# Designing a nanobody against a MerR family regulator

The target is a MerR family transcriptional regulator from Bacillota, or possibly one domain of it.

Target sequence: MQIGEKIRKKRISAGIKLIEIAKQTGYSQSYISQIERGIVNPSVVAMQKIADSFGLPTAYFFESSNPVTTSPDITGIVRKRERKGLLYPGSNIIYQLLSPDLQGKIEFLNITAPPGSSTGDEPFIHEGQEWGVILKGTMEIWVKDVRYILEEGDSITFDSSHPHRWTNCGHNELIAVWVVTPPSF

The binder is a nanobody, which reaches its site through the loops CDR1, CDR2 and CDR3.

Starting sequence: QVQLQESGGGLVQAGGSLRLSCAASGRTFITNVMGWFRQAPGKEREFVAAIFTLTGVTKYVDSVKGRFTISRDNSKNTVYLEMNSLKPEDTAVYYCGAARVSYYLAGSLGAYKYWGQGTQVTVSS

A model of the two together, with the target as the first chain:
Amino acid sequence: MQIGEKIRKKRISAGIKLIEIAKQTGYSQSYISQIERGIVNPSVVAMQKIADSFGLPTAYFFESSNPVTTSPDITGIVRKRERKGLLYPGSNIIYQLLSPDLQGKIEFLNITAPPGSSTGDEPFIHEGQEWGVILKGTMEIWVKDVRYILEEGDSITFDSSHPHRWTNCGHNELIAVWVVTPPSF
Amino acid sequence: QVQLQESGGGLVQAGGSLRLSCAASGRTFITNVMGWFRQAPGKEREFVAAIFTLTGVTKYVDSVKGRFTISRDNSKNTVYLEMNSLKPEDTAVYYCGAARVSYYLAGSLGAYKYWGQGTQVTVSS
């Protein structure tokens, strides 16, 4: 099911009008309608704000790219080929869970982003803390409107309640490992 | 911005029931969740239950599951806490709070920005 169809189905089944979502998210009714109809692909931030209005984890609206495993390991091993993907239309950024699920205290992610990929101009804001390390490529990141350039091997730690957003400002694929507590997806 | 007024507290025998109400006024659309917290004498304020006002999705602390029910009436901008099978350890001042939070933070005391003045619930043995 396309992400916009999931949003529309959930909204209608709950008896919710577009104007109510618009008021809570700060987006226009037209924008939310375009998302529902698949005309516009929302940013991750827009999806988080919409999910907040539903009282659902953002991950509810994304399709998994990985097959369902039958039994989790007690130790919690996630094999590379069995990572759960968080995919949605219109994003070139690939988020993969390095943890078995989002039920624990920590969201543990591998991020892969092609050159020019961006989280958008609207910053992330959520309670918690984040840690990141750049494994390949270059990340331009703003935290509380201060701009930083992170190169391969660099790491960053910050309070998630500070507005933050990032881009792949390099010419090569960006690969980073990211940790968030509590989970934000 | 958002004003909250609790009512419905009182004295009740163990095993009894009470229904608390929290009426919200002002710019209520800036919040997506309303919740109940409680504070016993000498203790910290603790989470009891929360409801996402638009969809009715609920969360509860484990100690009240099956005994307490949070609900809403959006036409009145009011949230209710129906408390059944009350125990002396439920004795506390009950506070209504409102916030704008993600799913994971609906029970987080520090995320709530708007508070009522509280209503006393006393459960006698």

Residues are numbered sequentially along each chain, not by an antibody scheme. The site on the target includes a helical patch (E20, I21, K23, Q24 and D52 to F54), the adjoining loop G55 to P57, the acidic E127 and D159, and the C-terminal loop P182 to F185.

All structures and outcomes here are computed predictions, untested by experiment. Each trial mutates the reference, the best design so far, which is initially the starting nanobody.

## CDR3 and the target's C-terminal loop

Trial 1. What does S102→N do in CDR3?

Result: It gives a better predicted binder, which becomes the reference. Serine only grazes target D52, whereas asparagine hydrogen-bonds to the backbone of target P183, probably thanks to its longer reach. Binder T55 also gains contact with target I16, and binder Y104 trades its hydrogen bond to the backbone of target F185 for packing against that residue.

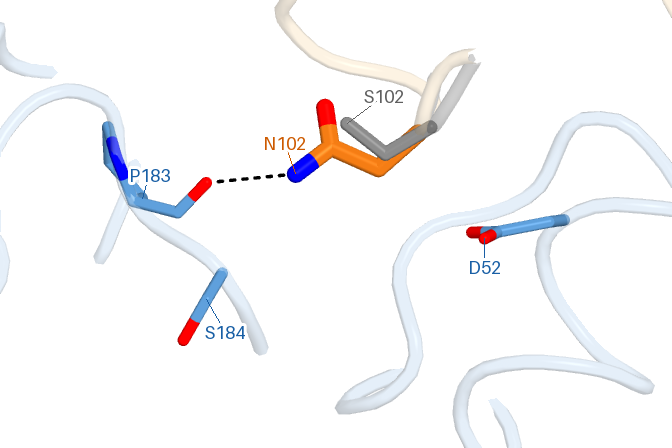
S102→N, with the old side chain in gray, the new one in orange, and target D52, P183 and S184 in blue. Each close-up shows one of several predicted models, with close polar atoms joined by dashes; a bond that most other predictions lack is treated as absent in the text.

Trial 2. How does the design respond to Y104→Q in CDR3?

Result: The variant is a far poorer predicted binder. Tyrosine rests against target P57, L102, P183 and F185, and with glutamine the nanobody cannot be placed reliably. A flexible amide is probably a poor substitute for a ring on this nonpolar surface.

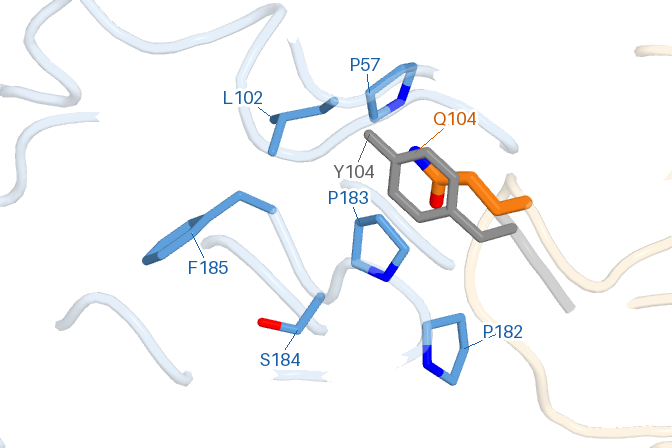
Y104→Q beside target P57, L102, P183 and F185.

Trial 3. What happens with Y104→H and its neighbor L105→S?

Result: The pair makes a better predicted binder, and both mutations are kept. Of the tyrosine's target partners, histidine retains only P183. Leucine lies against target E127 and P182, whereas serine hydrogen-bonds to E127. That glutamate also gains a hydrogen bond from binder S108 and contact with binder A111. Plausibly the hydroxyl suits the acid while histidine preserves a ring against proline, but neither mutation can be credited alone.

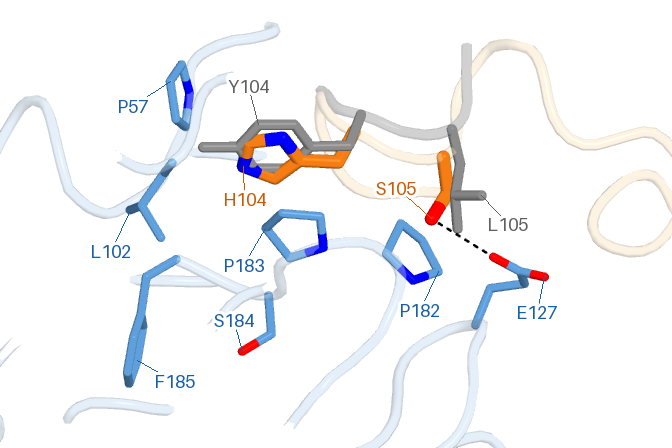
Y104→H and L105→S with target P57, E127, P182 and P183.

## The target's helical patch and E127

Trial 4. What follows from N32→L in CDR1 with V101→M in CDR3?

Result: This is a poorer predicted binder. Leucine touches target Q24 and D52 but lacks the asparagine's hydrogen bond to the D52 backbone. Methionine, like valine, hardly reaches D52. Binder T31 also loses its backbone hydrogen bond to target Q24, and binder L54 loses contact with target I21. The missing hydrogen bonds are a likely cause, though the mutations are not separated.

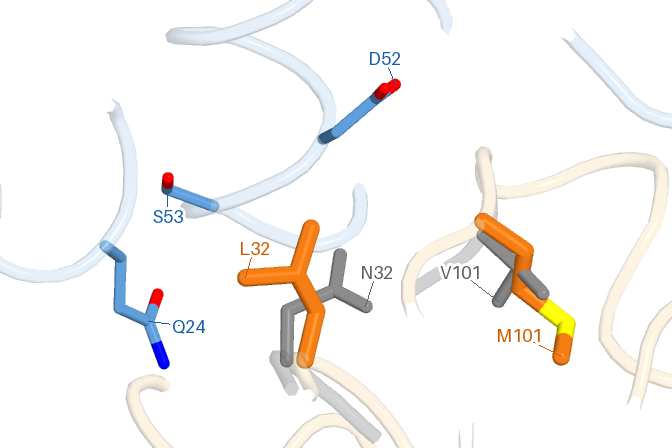
N32→L and V101→M near target Q24, D52 and S53.

Trial 5. How do L54→F in CDR2 and R100→L in CDR3 fare together?

Result: They produce a much poorer predicted binder, with no dependable binding arrangement. In the reference, binder L54 nestles among target I16, E20, I21, Q24 and S53, and binder R100 hydrogen-bonds to the Q24 backbone. A leucine side chain cannot make that bond, and phenylalanine adds bulk, so either change could matter.

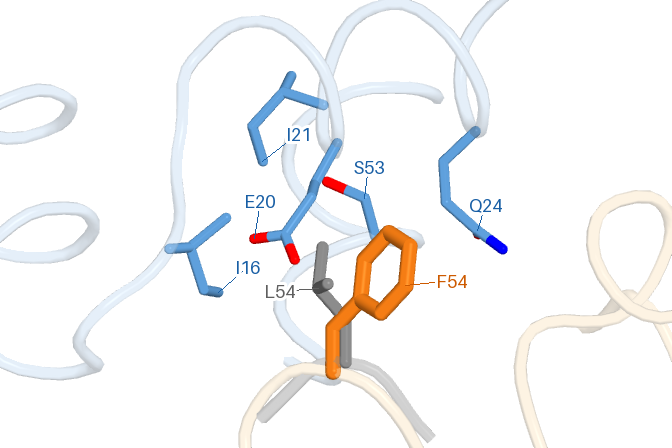
L54→F among target I16, E20, I21, Q24 and S53.

Trial 6. What is the effect of S105→D in CDR3?

Result: The design becomes a poorer predicted binder. Serine's hydrogen bond to target E127 gives way to aspartate packing against E127 and bonding to its backbone, which brings like charges close. Binder N102 loses its bond to target P183. Repulsion and that loss seem to outweigh new hydrogen bonds from binder T53 and Y103 to target Q24 and D52, respectively, and contact between binder H104 and target S184.

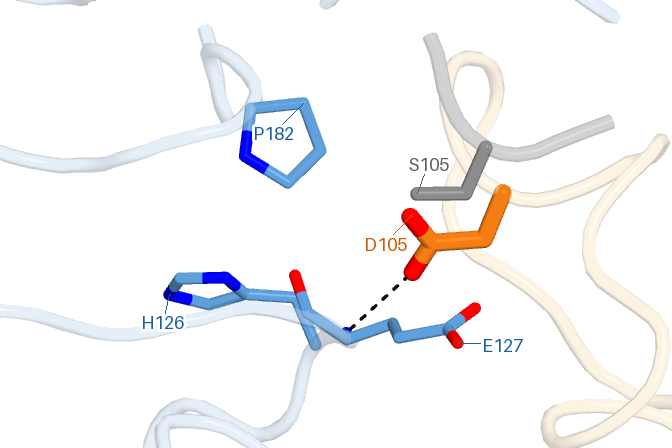
S105→D beside target H126, E127 and P182.

Trial 7. What does L54→F do by itself?

Result: It yields a poorer predicted binder. Phenylalanine meets the same target residues as leucine, so the contacts do not explain the drop; its shape may fit less well. The larger drop in trial 5 suggests that R100→L adds harm there.

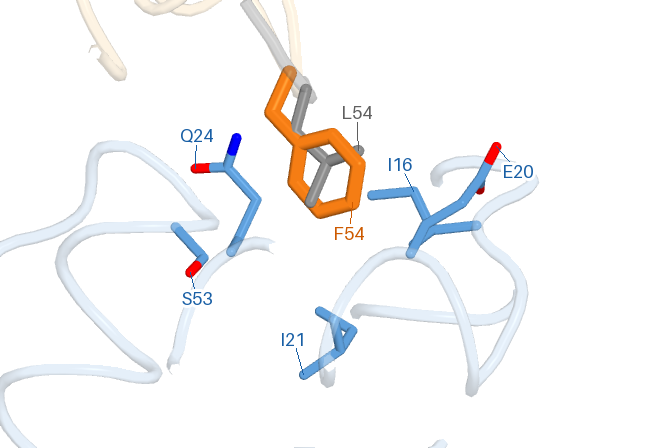
L54→F with target I16, E20, I21, Q24 and S53.

## Across the three CDRs

Trial 8. What comes of V101→K with Y103→T in CDR3?

Result: A far poorer predicted binder emerges, with no reliable position on the target. Binder V101 only brushes target D52 in the reference, but Y103 covers target G55, L56 and P57. Threonine may be too small to replace that ring, although the lysine could also contribute.

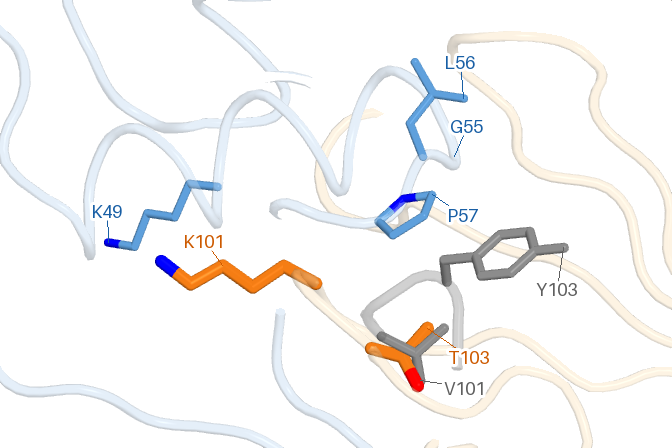
V101→K and Y103→T, overlaid on the reference pose, with target K49, G55, L56 and P57.

Trial 9. How does N32→K in CDR1 combine with L54→H in CDR2?

Result: The combination is a much poorer predicted binder, and its placement is uncertain. It replaces both the asparagine bonded to the backbone of target D52 and the leucine beside target I16 and I21. A long, charged side chain and a polar ring may each be mismatched, but their shares are unknown.

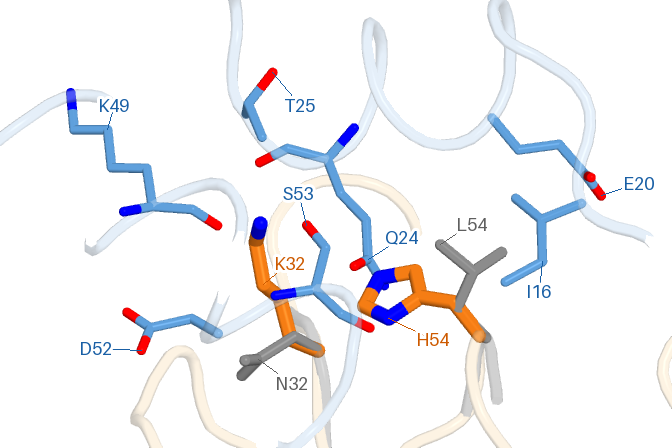
N32→K and L54→H, overlaid on the reference pose, with target I16, E20, Q24, D52 and S53.

Trial 10. What about V57→I in CDR2 and S108→I in CDR3?

Result: The variant is a comparable predicted binder, and the reference stays. Binder position 57 goes from skimming target F54 and G55 to resting on L56. Binder position 108 exchanges a hydrogen bond to target E127 for contact with P182. The changes may offset each other, or both may matter little.

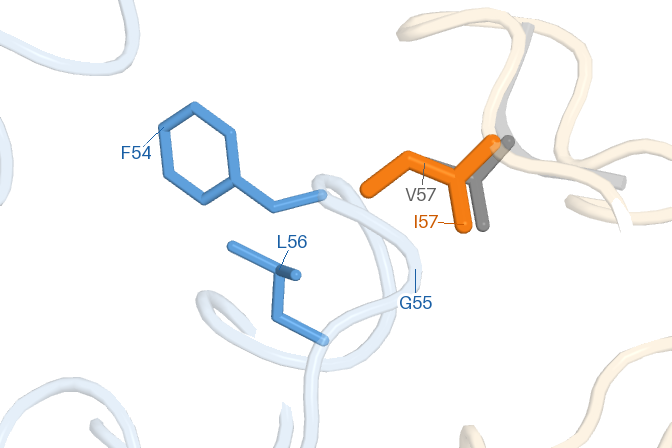
V57→I near target F54, G55 and L56.

Trial 11. What happens when N102→S and S105→L restore two starting residues?

Result: The nanobody is a far poorer predicted binder. Serine gives up the hydrogen bond to the backbone of target P183 and scarcely meets D52, while leucine touches target E127 without bonding to it. Binder L54 and A111 also lose contact with target S53 and E127, respectively. This supports the value of the polar pair without apportioning the loss.

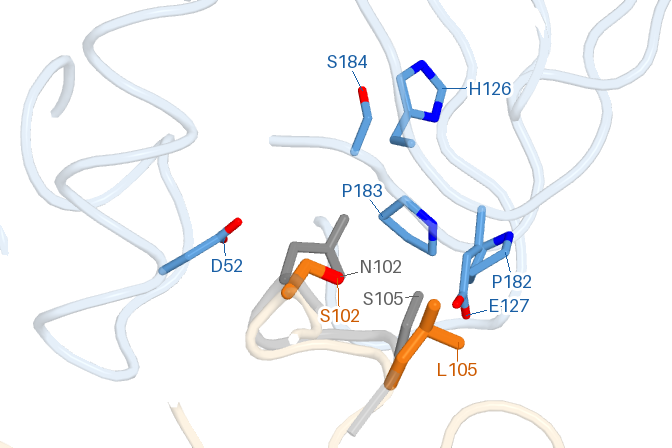
N102→S and S105→L with target D52, E127 and P183.

## Around target F54 and G55

Trial 12. How do N32→M in CDR1 and T55→S in CDR2 affect the design?

Result: They make it a poorer predicted binder. Serine keeps threonine's packing and hydrogen bond at target F54. Methionine lies against target Q24 and D52 but forfeits the bond to the D52 backbone, and binder L54 loses target S53. The parallel with trial 4 points toward position 32, though it does not clear T55→S.

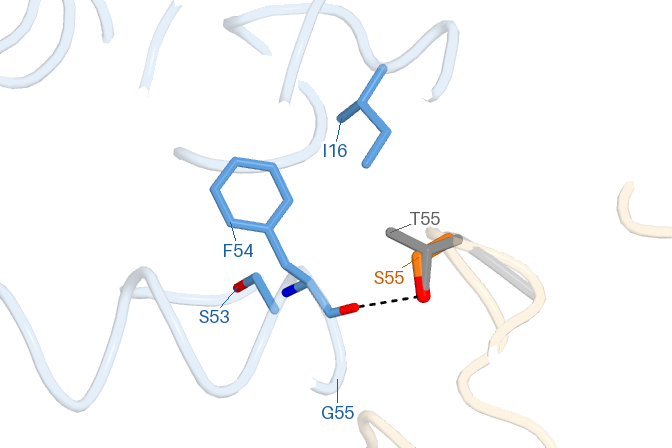
T55→S beside target I16, S53, F54 and G55.

Trial 13. What does F52→S do in CDR2?

Result: It leaves a much poorer predicted binder that cannot be confidently positioned. The original ring lies on target G55. Glycine leaves its backbone accessible to a broad side chain, and serine is presumably too small to cover it.

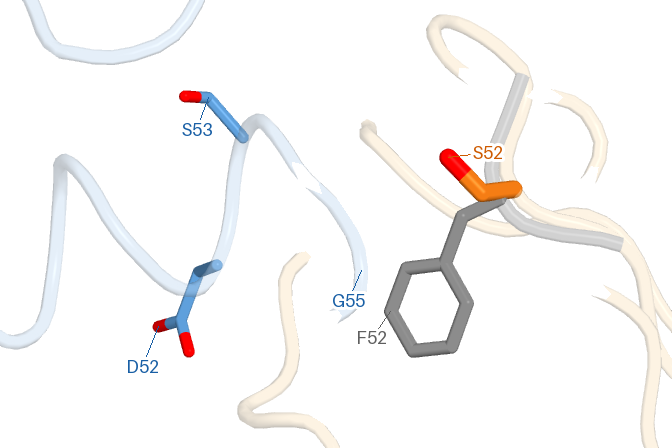
F52→S near target D52, S53 and G55.

Trial 14. How does T55→I fare in CDR2?

Result: The variant is a poorer predicted binder. Isoleucine contacts target A14 and I16 as well as F54, but loses threonine's hydrogen bond to the F54 backbone. The hydroxyl appears to be worth more than the extra nonpolar contact.

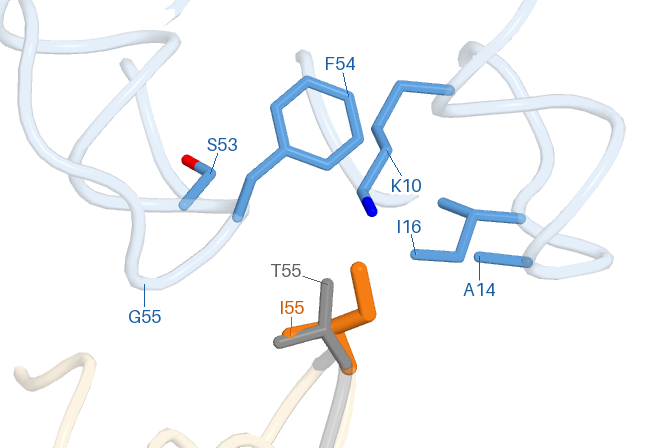
T55→I with target A14, I16 and F54.

## The flanks of CDR3 and the tip of CDR2

Trial 15. What follows from V101→A with G110→R in CDR3?

Result: This is a better predicted binder, and both mutations enter the reference. Glycine has no steady target contact, whereas arginine lies along target E127 and forms salt bridges with E127 and D159. Alanine, like valine, only grazes target D52. Binder T53 gains a hydrogen bond to target Q24, while at target E127 binder S105 gains packing and binder S108 loses its hydrogen bond. Charge pairing is the likeliest explanation, but G110→R is not tested alone.

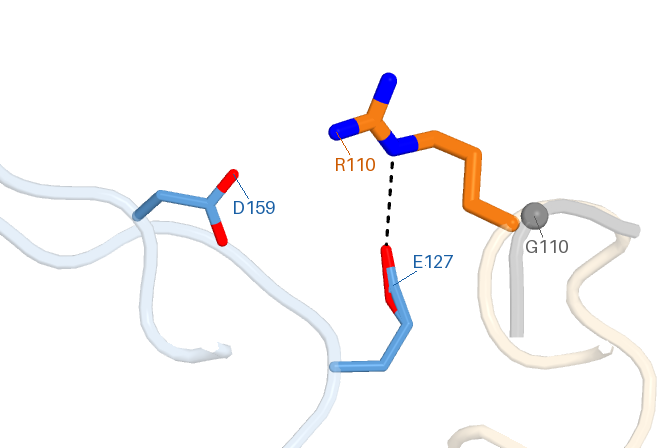
G110→R beside target E127 and D159.

Trial 16. What does L54→F do in this new reference?

Result: It again gives a poorer predicted binder. Phenylalanine keeps leucine's contacts with target I16, E20, I21 and S53 and adds Q24. However, binder F29 loses contact with target K23, and binder T53 loses its bond to Q24, suggesting that the larger ring disturbs its neighbors.

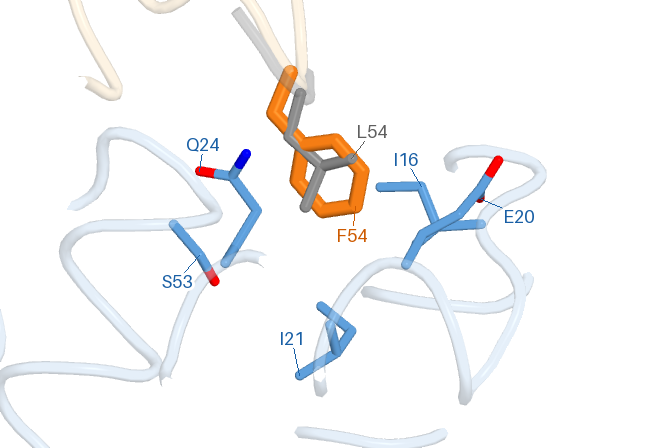
L54→F against target I16, E20, I21, Q24 and S53.

## The whole interface

The best design is that of trial 15, carrying V101→A, S102→N, Y104→H, L105→S and G110→R. It is a far better predicted binder than the start, and its interface is modelled with confidence.

Final sequence: QVQLQESGGGLVQAGGSLRLSCAASGRTFITNVMGWFRQAPGKEREFVAAIFTLTGVTKYVDSVKGRFTISRDNSKNTVYLEMNSLKPEDTAVYYCGAARANYHSAGSLRAYKYWGQGTQVTVSS

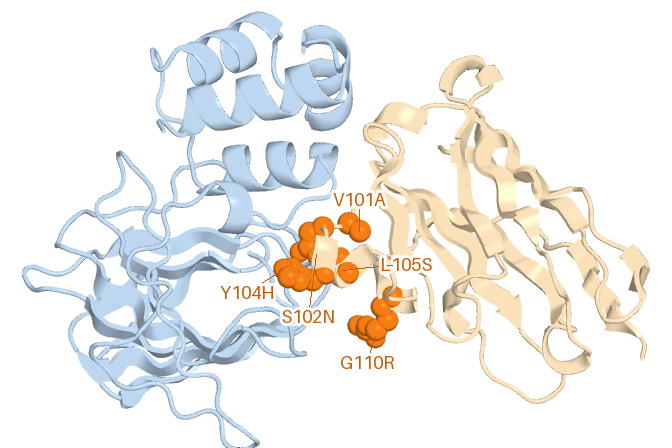
The final complex, with the target in pale blue, the binder in pale orange, and side chains that differ from the start as orange spheres.

What does this target want from a binder? The predictions favor side chains that hydrogen-bond to its backbone: binder N32, T55, R100 and N102 reach target D52, F54, Q24 and P183, respectively. Single mutations support this at positions 55 and 102, while the evidence at 32 and 100 comes from paired changes.

They also favor rings against the target's glycine and proline surfaces: binder F52 on G55, binder Y103 along G55 to P57, and histidine or tyrosine at binder position 104 on P183. Leucine is preferred to phenylalanine at binder position 54. Near target E127 and D159, the favored combination is a small, neutral, polar residue at binder position 105 and a positive one at 110.

The changes to avoid, by these predictions, are placing a negative charge beside target E127, replacing the rings with smaller polar side chains, adding bulk at binder position 54, and trading hydrogen bonds to the target's backbone for nonpolar contact.